# Shaping a minibinder for a YHS domain-containing protein

How can a small protein cover nonpolar patches while satisfying the charges around them? This site on a YHS domain-containing protein from Pseudomonadota mixes cysteine-rich loops and hydrophobic side chains with both acidic and basic residues, so a binder has to match shape and charge at once.

Target sequence: MCPSCGCSLVRLGIAEVQAVQLDHAGSTYFFCCQGCADIFQEQPDHFVEEVKDMHVCPSCLAEKPSAYTVSVAHNGQELRFCRCPHCAEVFAKDPDFYLDRLTGKTDFKGLFSESGSACC

Starting binder sequence: NALIRLLRRIAENSPSPAVRTSAIHFLQEIEELIEREGEEAVREIIARARREIAAARSDASLIRRLRRLHSSILRFRVAKKLGGRHHRFLHQ

Here is the predicted structure of the unmutated complex.
């Protein structure tokens, strides 16, 4: 997830190899564009704090804080979905595909690529 | 709120699972946005959403319009998070 704009790279259709990368406080962060990386460097701890409780729904790719998610166990792991009842149902029909997509292992081009920029 | 009632009716009553899902996702986004920013701050987005949904003539058109409206909420969220600073994506 880009800490500056709060969008997941997968939702934007940005592969990690295409993302801007910065190290901060012993962690590596990935950004959707150089502009977001520049903004991050002005207040890095602020942006890290804003996204530390954020989750990405495997099915619809929405970014949600924990309070707006539901937990579902899958193969001994906790997965967090948005509150849409269809998202967990859709995931259950092909879990490996949605997990592969969420982790950037597919050729998915993003949800909004034709309507927006790489930053959003 | 007339938009929220409309979206709930679509989410509950549409025979199309894709339409129901799109309506639920946009409803969640707009309710969360109103909670965080107040209804006055997002009045233009609400008014546009009502017009776009009313203009839809098919399930495919409605789904496309809901996705575009969702994109506009995302852009609003990004602009607020970046403190009103203009970014290359906001100028495109």
């Amino acid at each position: 997830m880009c800490p500056s704009c709060g969008c997941s790279l997968v939702r934007l259709g940005i592969a990690e190899v295409q993302a801007v990368q910065l190290d901060h406080a012993g962690s590596t962060y990935f950004f959707c564009c150089q502009g977001c990386a520049d903004i991050f460097q002005e207040q890095p701890d602020h942006f890290v704090e804003e996204v530390k409780d954020m989750h990405v729904c495997p099915s619809c790719l929405a970014e949600k804080p924990s309070a707006y998610t539901v937990s579902v166990a899958h193969n001994g792991q906790e997965l967090r979905f948005c509150r849409c009842p269809h998202c967990a149902e859709v995931f259950a029909k092909d879990p490996d595909f949605y997990l592969d997509r969420l982790t950037g292992k597919t050729d998915f081009k993003g949800l909004f690529s034709e309507s927006g920029s790489a930053c959003c | 709120n007339a938009l929220i009632r409309l979206l709930r009716r679509i989410a509950e009553n549409s025979p199309s699972p894709a339409v129901r899902t799109s309506a639920i996702h946009f409803l969640q986004e707009i309710e969360e946005l109103i909670e965080r920013e107040g209804e006055e701050a997002v009045r233009e987005i609400i008014a546009r959403a009502r017009r776009e949904i009313a203009a839809a003539r098919s399930d495919a058109s409605l789904i496309r319009r809901l996705r575009r409206l969702h994109s506009s909420i995302l852009r609003f969220r990004v602009a607020k998070k970046l403190g009103g600073r203009h970014h290359r994506f906001l100028h495109q």

The binder meets the target mainly through helix 2, helix 4 and the loop that follows. All structures and binding effects here come from a computer model rather than from measurement. Each mutant is made from, and compared with, the best design so far, called the reference.

## 1. E32D

Binder E32, in helix 2, lies against target K64 and Y68 and forms a salt bridge with the lysine. Shortening it to aspartate leaves predicted binding about the same, so the reference stays. D32 has no lasting contact, but the binder shifts and its E29 trades target K64 for R11. This and other new contacts may offset the losses.

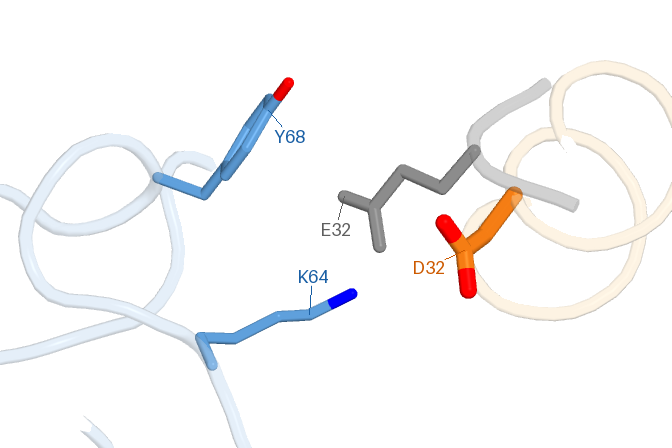
E32D beside target K64 and Y68, with the old side chain gray, the new one orange and target residues blue. Throughout, dashed lines are the polar contacts of just the one model drawn; the discussion ignores those that don't recur across predictions.

## 2. H87T

Threonine replaces binder H87, a loop residue that only grazes target C33 and C36. The modelled interface is about as good as before, and the substitution is not kept. T87 makes no steady contact and the pose shifts. The histidine probably contributes little in this design.

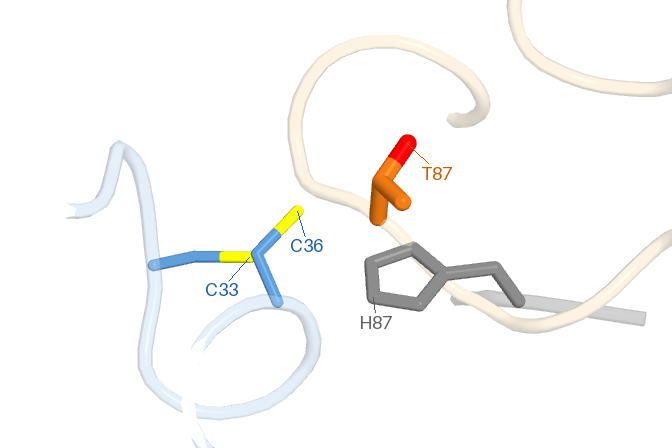
H87T near target C33 and C36, with the old binder laid onto the new pose.

## 3. E32R

This substitution reverses the charge of binder E32, the partner of target K64 and Y68. The mutant is predicted to bind much more weakly and is discarded. The model cannot place it reliably. Since aspartate is tolerated without the salt bridge, repulsion from target K64 or the extra bulk is a likelier cause than the missing bridge.

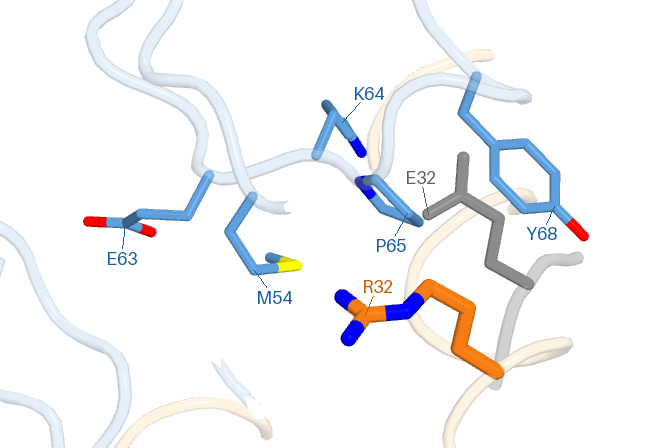
E32R with target E63, K64, P65 and Y68.

## 4. S71M

Binder S71, in helix 4, scarcely reaches target F112. With methionine there the modelled interface improves, and this mutant becomes the reference. M71 rests against the F112 ring, suggesting that a longer, nonpolar side chain fills space that serine leaves open.

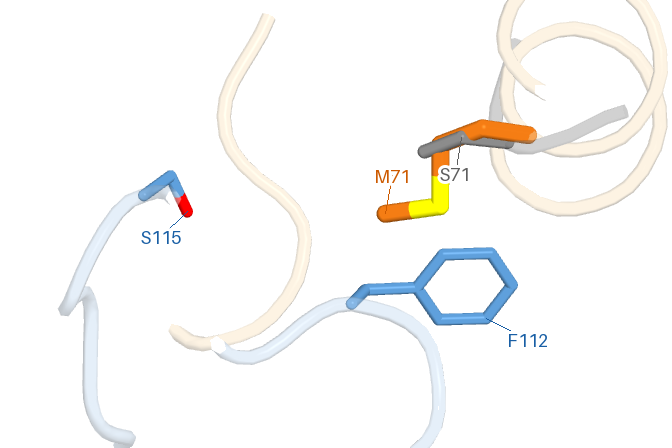
S71M next to target F112 and S115.

## 5. K81E

Binder K81, in helix 4, lies along target S4, C5 and G6, hydrogen-bonds to the backbone of P3 and S4, and pairs with E50. Glutamate here makes a poorer predicted binder, so lysine stays. E81 retains only the contact with target C5. It cannot donate the same hydrogen bonds, and its charge probably repels target E50.

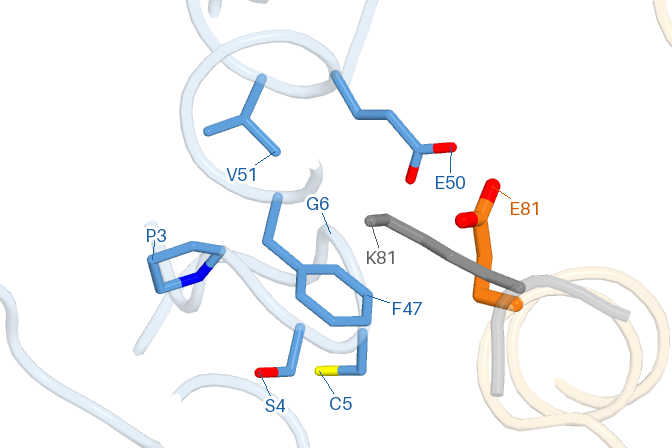
K81E beside target P3 to G6 and E50.

## 6. T21Y and K81R

Binder T21, in helix 2, brushes target C84 and H86, while binder K81 holds the target's P3 to G6 loop and E50. Tyrosine and arginine together leave predicted binding essentially unchanged, and neither is adopted. Y21 contacts target C84, H86 and C120, while R81 preserves the salt bridge and bonds to the loop backbone. Arginine seems able to do lysine's job, although opposing effects of the two substitutions could be cancelling.

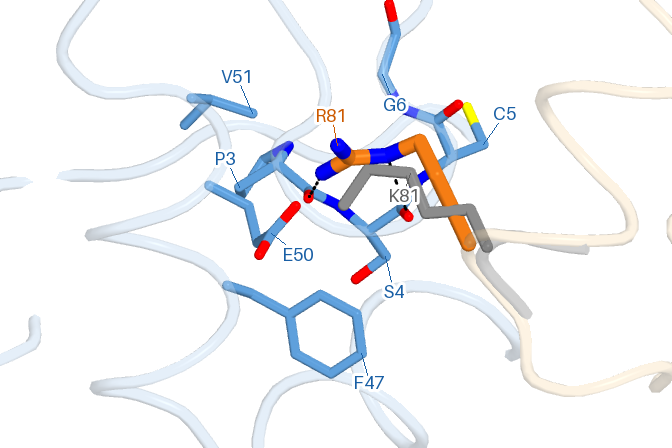
K81R with target P3, S4, C5, G6 and E50.

## 7. R85W

In the binder's loop, R85 leans on target I39 and forms a salt bridge with E42. Tryptophan is computed to be unfavorable and is dropped. W85 still touches target I39 but has no charge to offer E42, which likely explains the decline, though helix 2 contacts also rearrange.

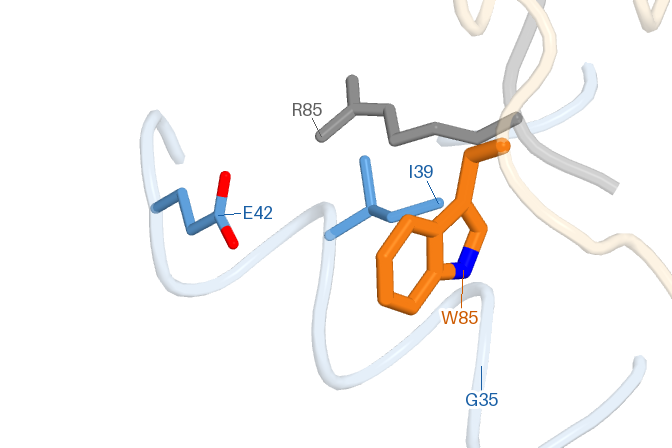
R85W near target G35, I39 and E42.

## 8. I24Y, R67I, L74A and K81G

Binder I24, in helix 2, touches target C84. In helix 4, R67 grazes target L111, L74 meets target C7 and F112, and K81 engages the target's P3 to G6 loop and E50. The combined mutant is far less likely to bind, by the model, and is set aside. No dependable pose emerges. Stripping back binder L74 and K81 plausibly removes packing and polar bonds, and glycine may loosen the helix, but the individual effects cannot be separated.

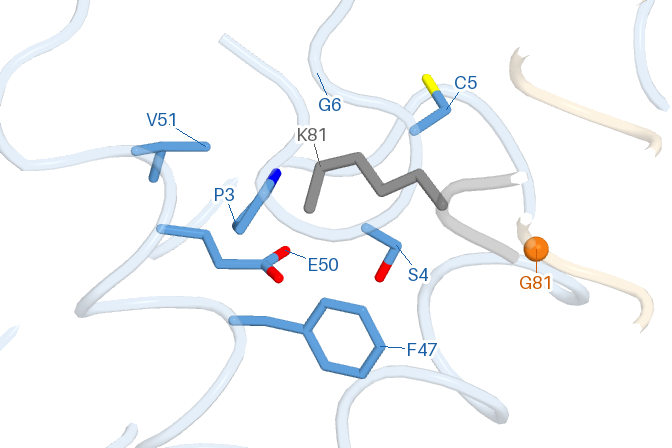
K81G near target P3 to G6 and E50, with the mutant laid onto the earlier design's pose.

## 9. I24W, Q28E, K81Y and F89M

In helix 2, binder I24 contacts target C84, and binder Q28 contacts target R83 and C84. Binder K81 links the target's P3 to G6 loop with E50, and the binder's loop residue F89 covers target L12 and I14. With all four replaced, the modelled interface deteriorates sharply, and the reference stands. The mutant's placement is uncertain. Lost charge at position 81 and crowding at 24 are possible causes, neither tested alone here.

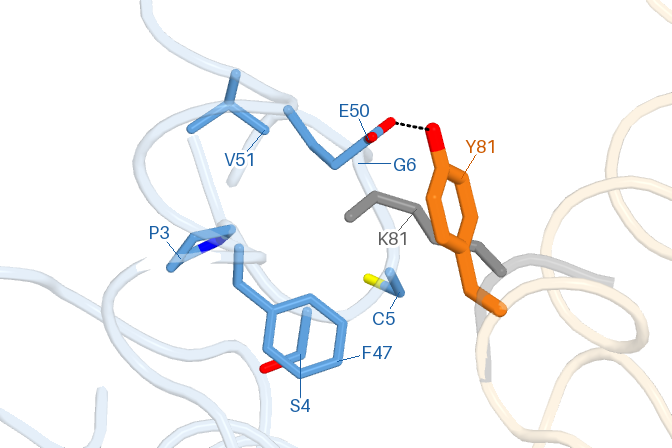
K81Y among target P3 to G6, F47 and E50.

## 10. L82F

Binder L82, in helix 4, nestles against target S4, C5 and I39. Phenylalanine gives a much poorer predicted binder, so leucine remains. There is no trustworthy pose to inspect. Both residues are hydrophobic, which points to shape: the rigid ring may not fit where leucine does.

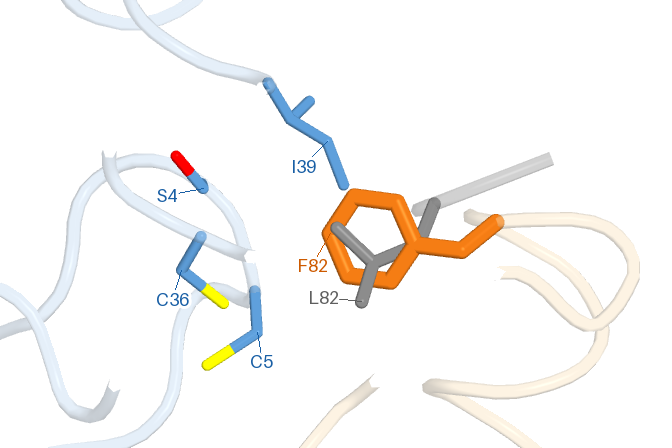
L82F with target S4, C5, C36 and I39.

## 11. V78L, K81R, L82F and L90R

Binder V78, K81 and L82, all in helix 4, touch target C5, with the latter two also reaching target E50 and I39, respectively. Binder L90, in the loop, has no regular partner. This combination is computed to be strongly unfavorable and is rejected. The model again finds no convincing arrangement. L82F does comparable damage alone and could account for the result, which says little about the other three.

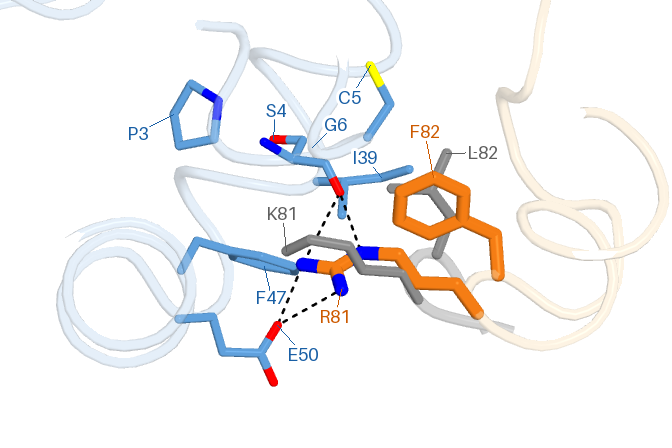
K81R and L82F near target S4, C5, I39 and E50.

## 12. E29K

Binder E29, in helix 2, forms a salt bridge with target K64. With lysine in its place, the design is predicted to bind far more weakly and is not retained. Its contacts cannot be assigned with confidence, but a positive charge near target K64 and R11 is probably repelled, echoing E32R.

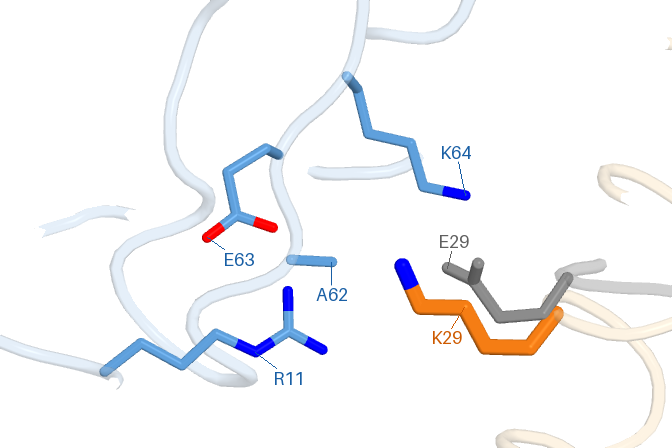
E29K beside target R11, E63 and K64.

## 13. E29D and H91N

Binder E29 pairs with target K64, whereas H91, in the binder's loop, makes no sustained contact. The double mutant is predicted to bind more tightly and becomes the reference. D29 keeps the salt bridge and N91 remains free. Binder R88 and L90 now reach target C33 and F112, respectively, while helix 4 gives up contacts with target S4 and C7. The loop may be better seated, but neither substitution can take sole credit.

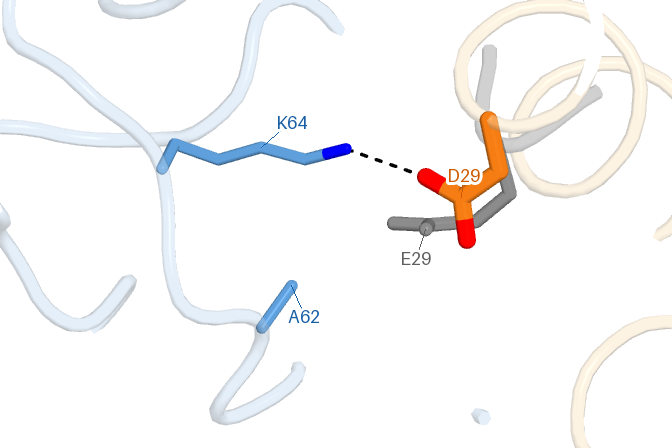
E29D with target A62 and K64.

## 14. R77D

Binder R77, in helix 4, hydrogen-bonds to the backbone of target G6 and pairs with E63, though it sits near the target's positive R11. Aspartate makes the design much less likely to bind, by the model, so arginine stays. D77 finds no stable partner, and binder K81 loses its bonds to target P3 and E50. Arginine's reach and charge apparently support this whole region, outweighing any repulsion.

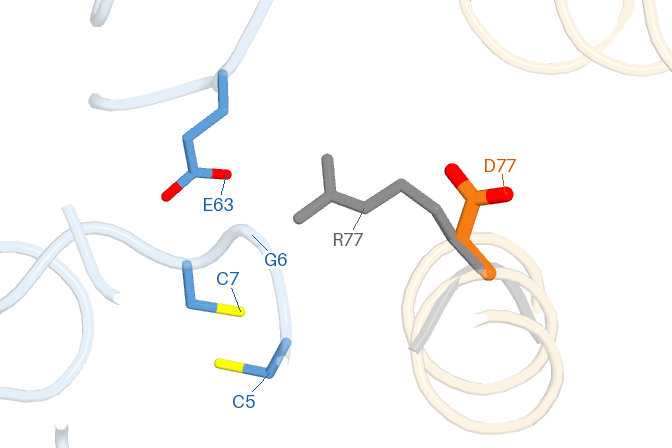
R77D near target C5, G6, C7 and E63.

## 15. Q28L

Binder Q28, in helix 2, lies against target R83 and hydrogen-bonds to its backbone. Leucine yields a better predicted binder and is carried forward. L28 gives up the hydrogen bond and contacts both target R83 and C84. Nonpolar packing seems worth more here than a bond that water could also supply.

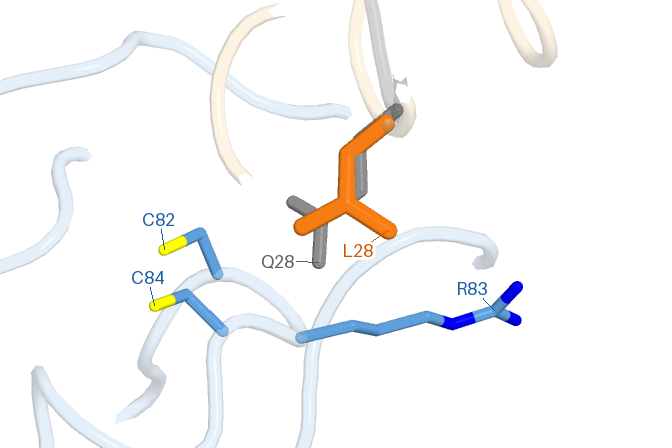
Q28L beside target C82, R83 and C84.

## 16. H25Y

Binder H25, in helix 2, sits against target C60 and C84. The modelled interface deteriorates with tyrosine, and histidine is retained. Y25 bonds to the backbone of target S59 and touches C60, L111 and C120. However, binder I24 leaves target C84, binder L28 leaves target R83, and binder D29 switches from target K64 to R11. The larger ring may win its contacts by displacing its neighbors.

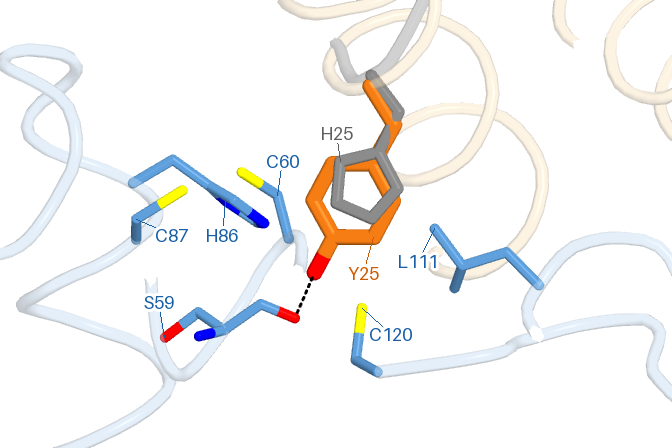
H25Y with target S59, C60, L111 and C120, the old binder laid onto the new pose.

## 17. V78K and H87F

Binder V78, in helix 4, touches target C5, and the binder's loop residue H87 now rests on target C5 and C32. The pair of substitutions is computed to be highly unfavorable, and neither is kept. K78 still meets target C5, F87 has no persistent contact, and binder R77 and K81 lose their hold on target G6. Burying a charge at position 78 is a plausible cause, though H87F may contribute.

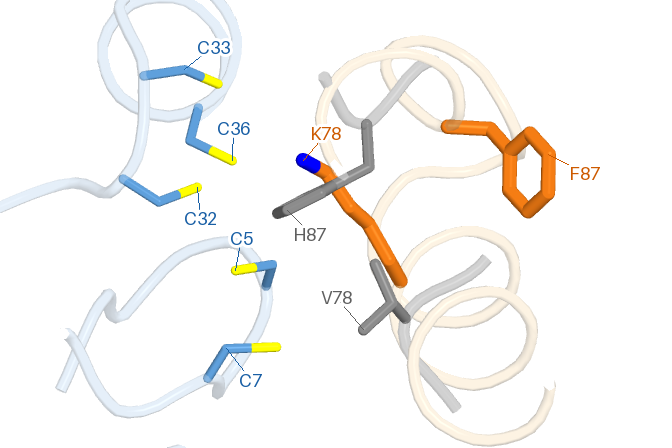
V78K and H87F near target C5, C7, C32 and C33.

## 18. R67Y, M71L, H87W and F89W

In the binder's helix 4, R67 skims target L111 and M71 touches target F112. In its loop, H87 meets target C5 and C32, and F89 meets target I14, C32 and C33. This mutant is more likely to bind, by the model, and becomes the reference.

Y67 lies against target L111 and hydrogen-bonds to its backbone, while L71 spans target L111 and F112. W87 covers target C5 and C7, and W89 reaches target L12, I14 and F112. Broader coverage of nonpolar surface probably helps, but the gain belongs to the group.

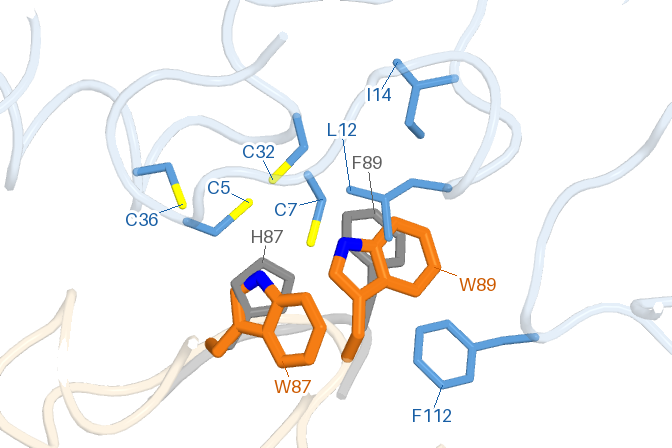
F89W and H87W among target C5, C7, L12, I14 and F112.

## The resulting design

Mutant 18 is the best overall and a far better predicted binder than the start. It carries Q28L, E29D, R67Y, S71L (by way of methionine), H87W, F89W and H91N.

Final binder sequence: NALIRLLRRIAENSPSPAVRTSAIHFLLDIEELIEREGEEAVREIIARARREIAAARSDASLIRRLYRLHLSILRFRVAKKLGGRHWRWLNQ

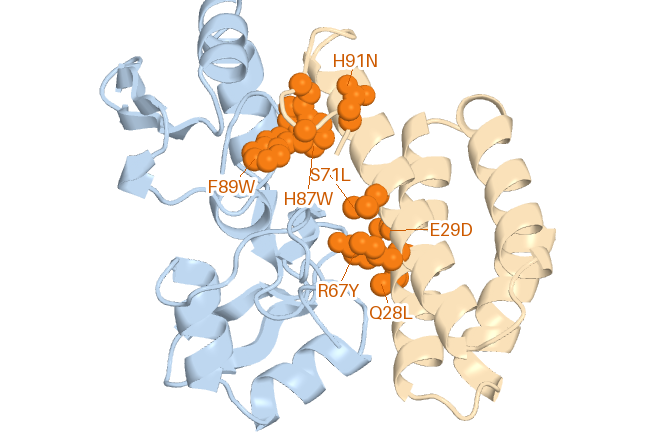
The final complex, with the target pale blue, the binder pale orange and side chains that differ from the start as orange spheres.

## What this target wants from a binder

The predictions favor long, positive side chains at binder positions 77, 81 and 85, facing target E63, E50 and E42, respectively. The first two also hydrogen-bond to the backbone of the target's P3 to G6 loop. In helix 2, the favored charge is the opposite, with acidic residues at 29 and 32 near target K64.

For packing, the model favors leucine at binder position 28 against target R83 and C84, and a sizeable nonpolar residue at 71 against target F112. Tyrosine at 67 and tryptophans at 87 and 89 are favored as a set with leucine at 71. Binder H25, V78 and L82 remain at their original size beside the target's cysteines.

The predictions argue against reversing the charge at binder positions 29, 32, 77 or 81, exchanging R85 for tryptophan, or putting larger rings at 25 and 82. A charge at 78 is also suspect. Added bulk looks most promising where it covers nonpolar surface and leaves the existing salt bridges in place.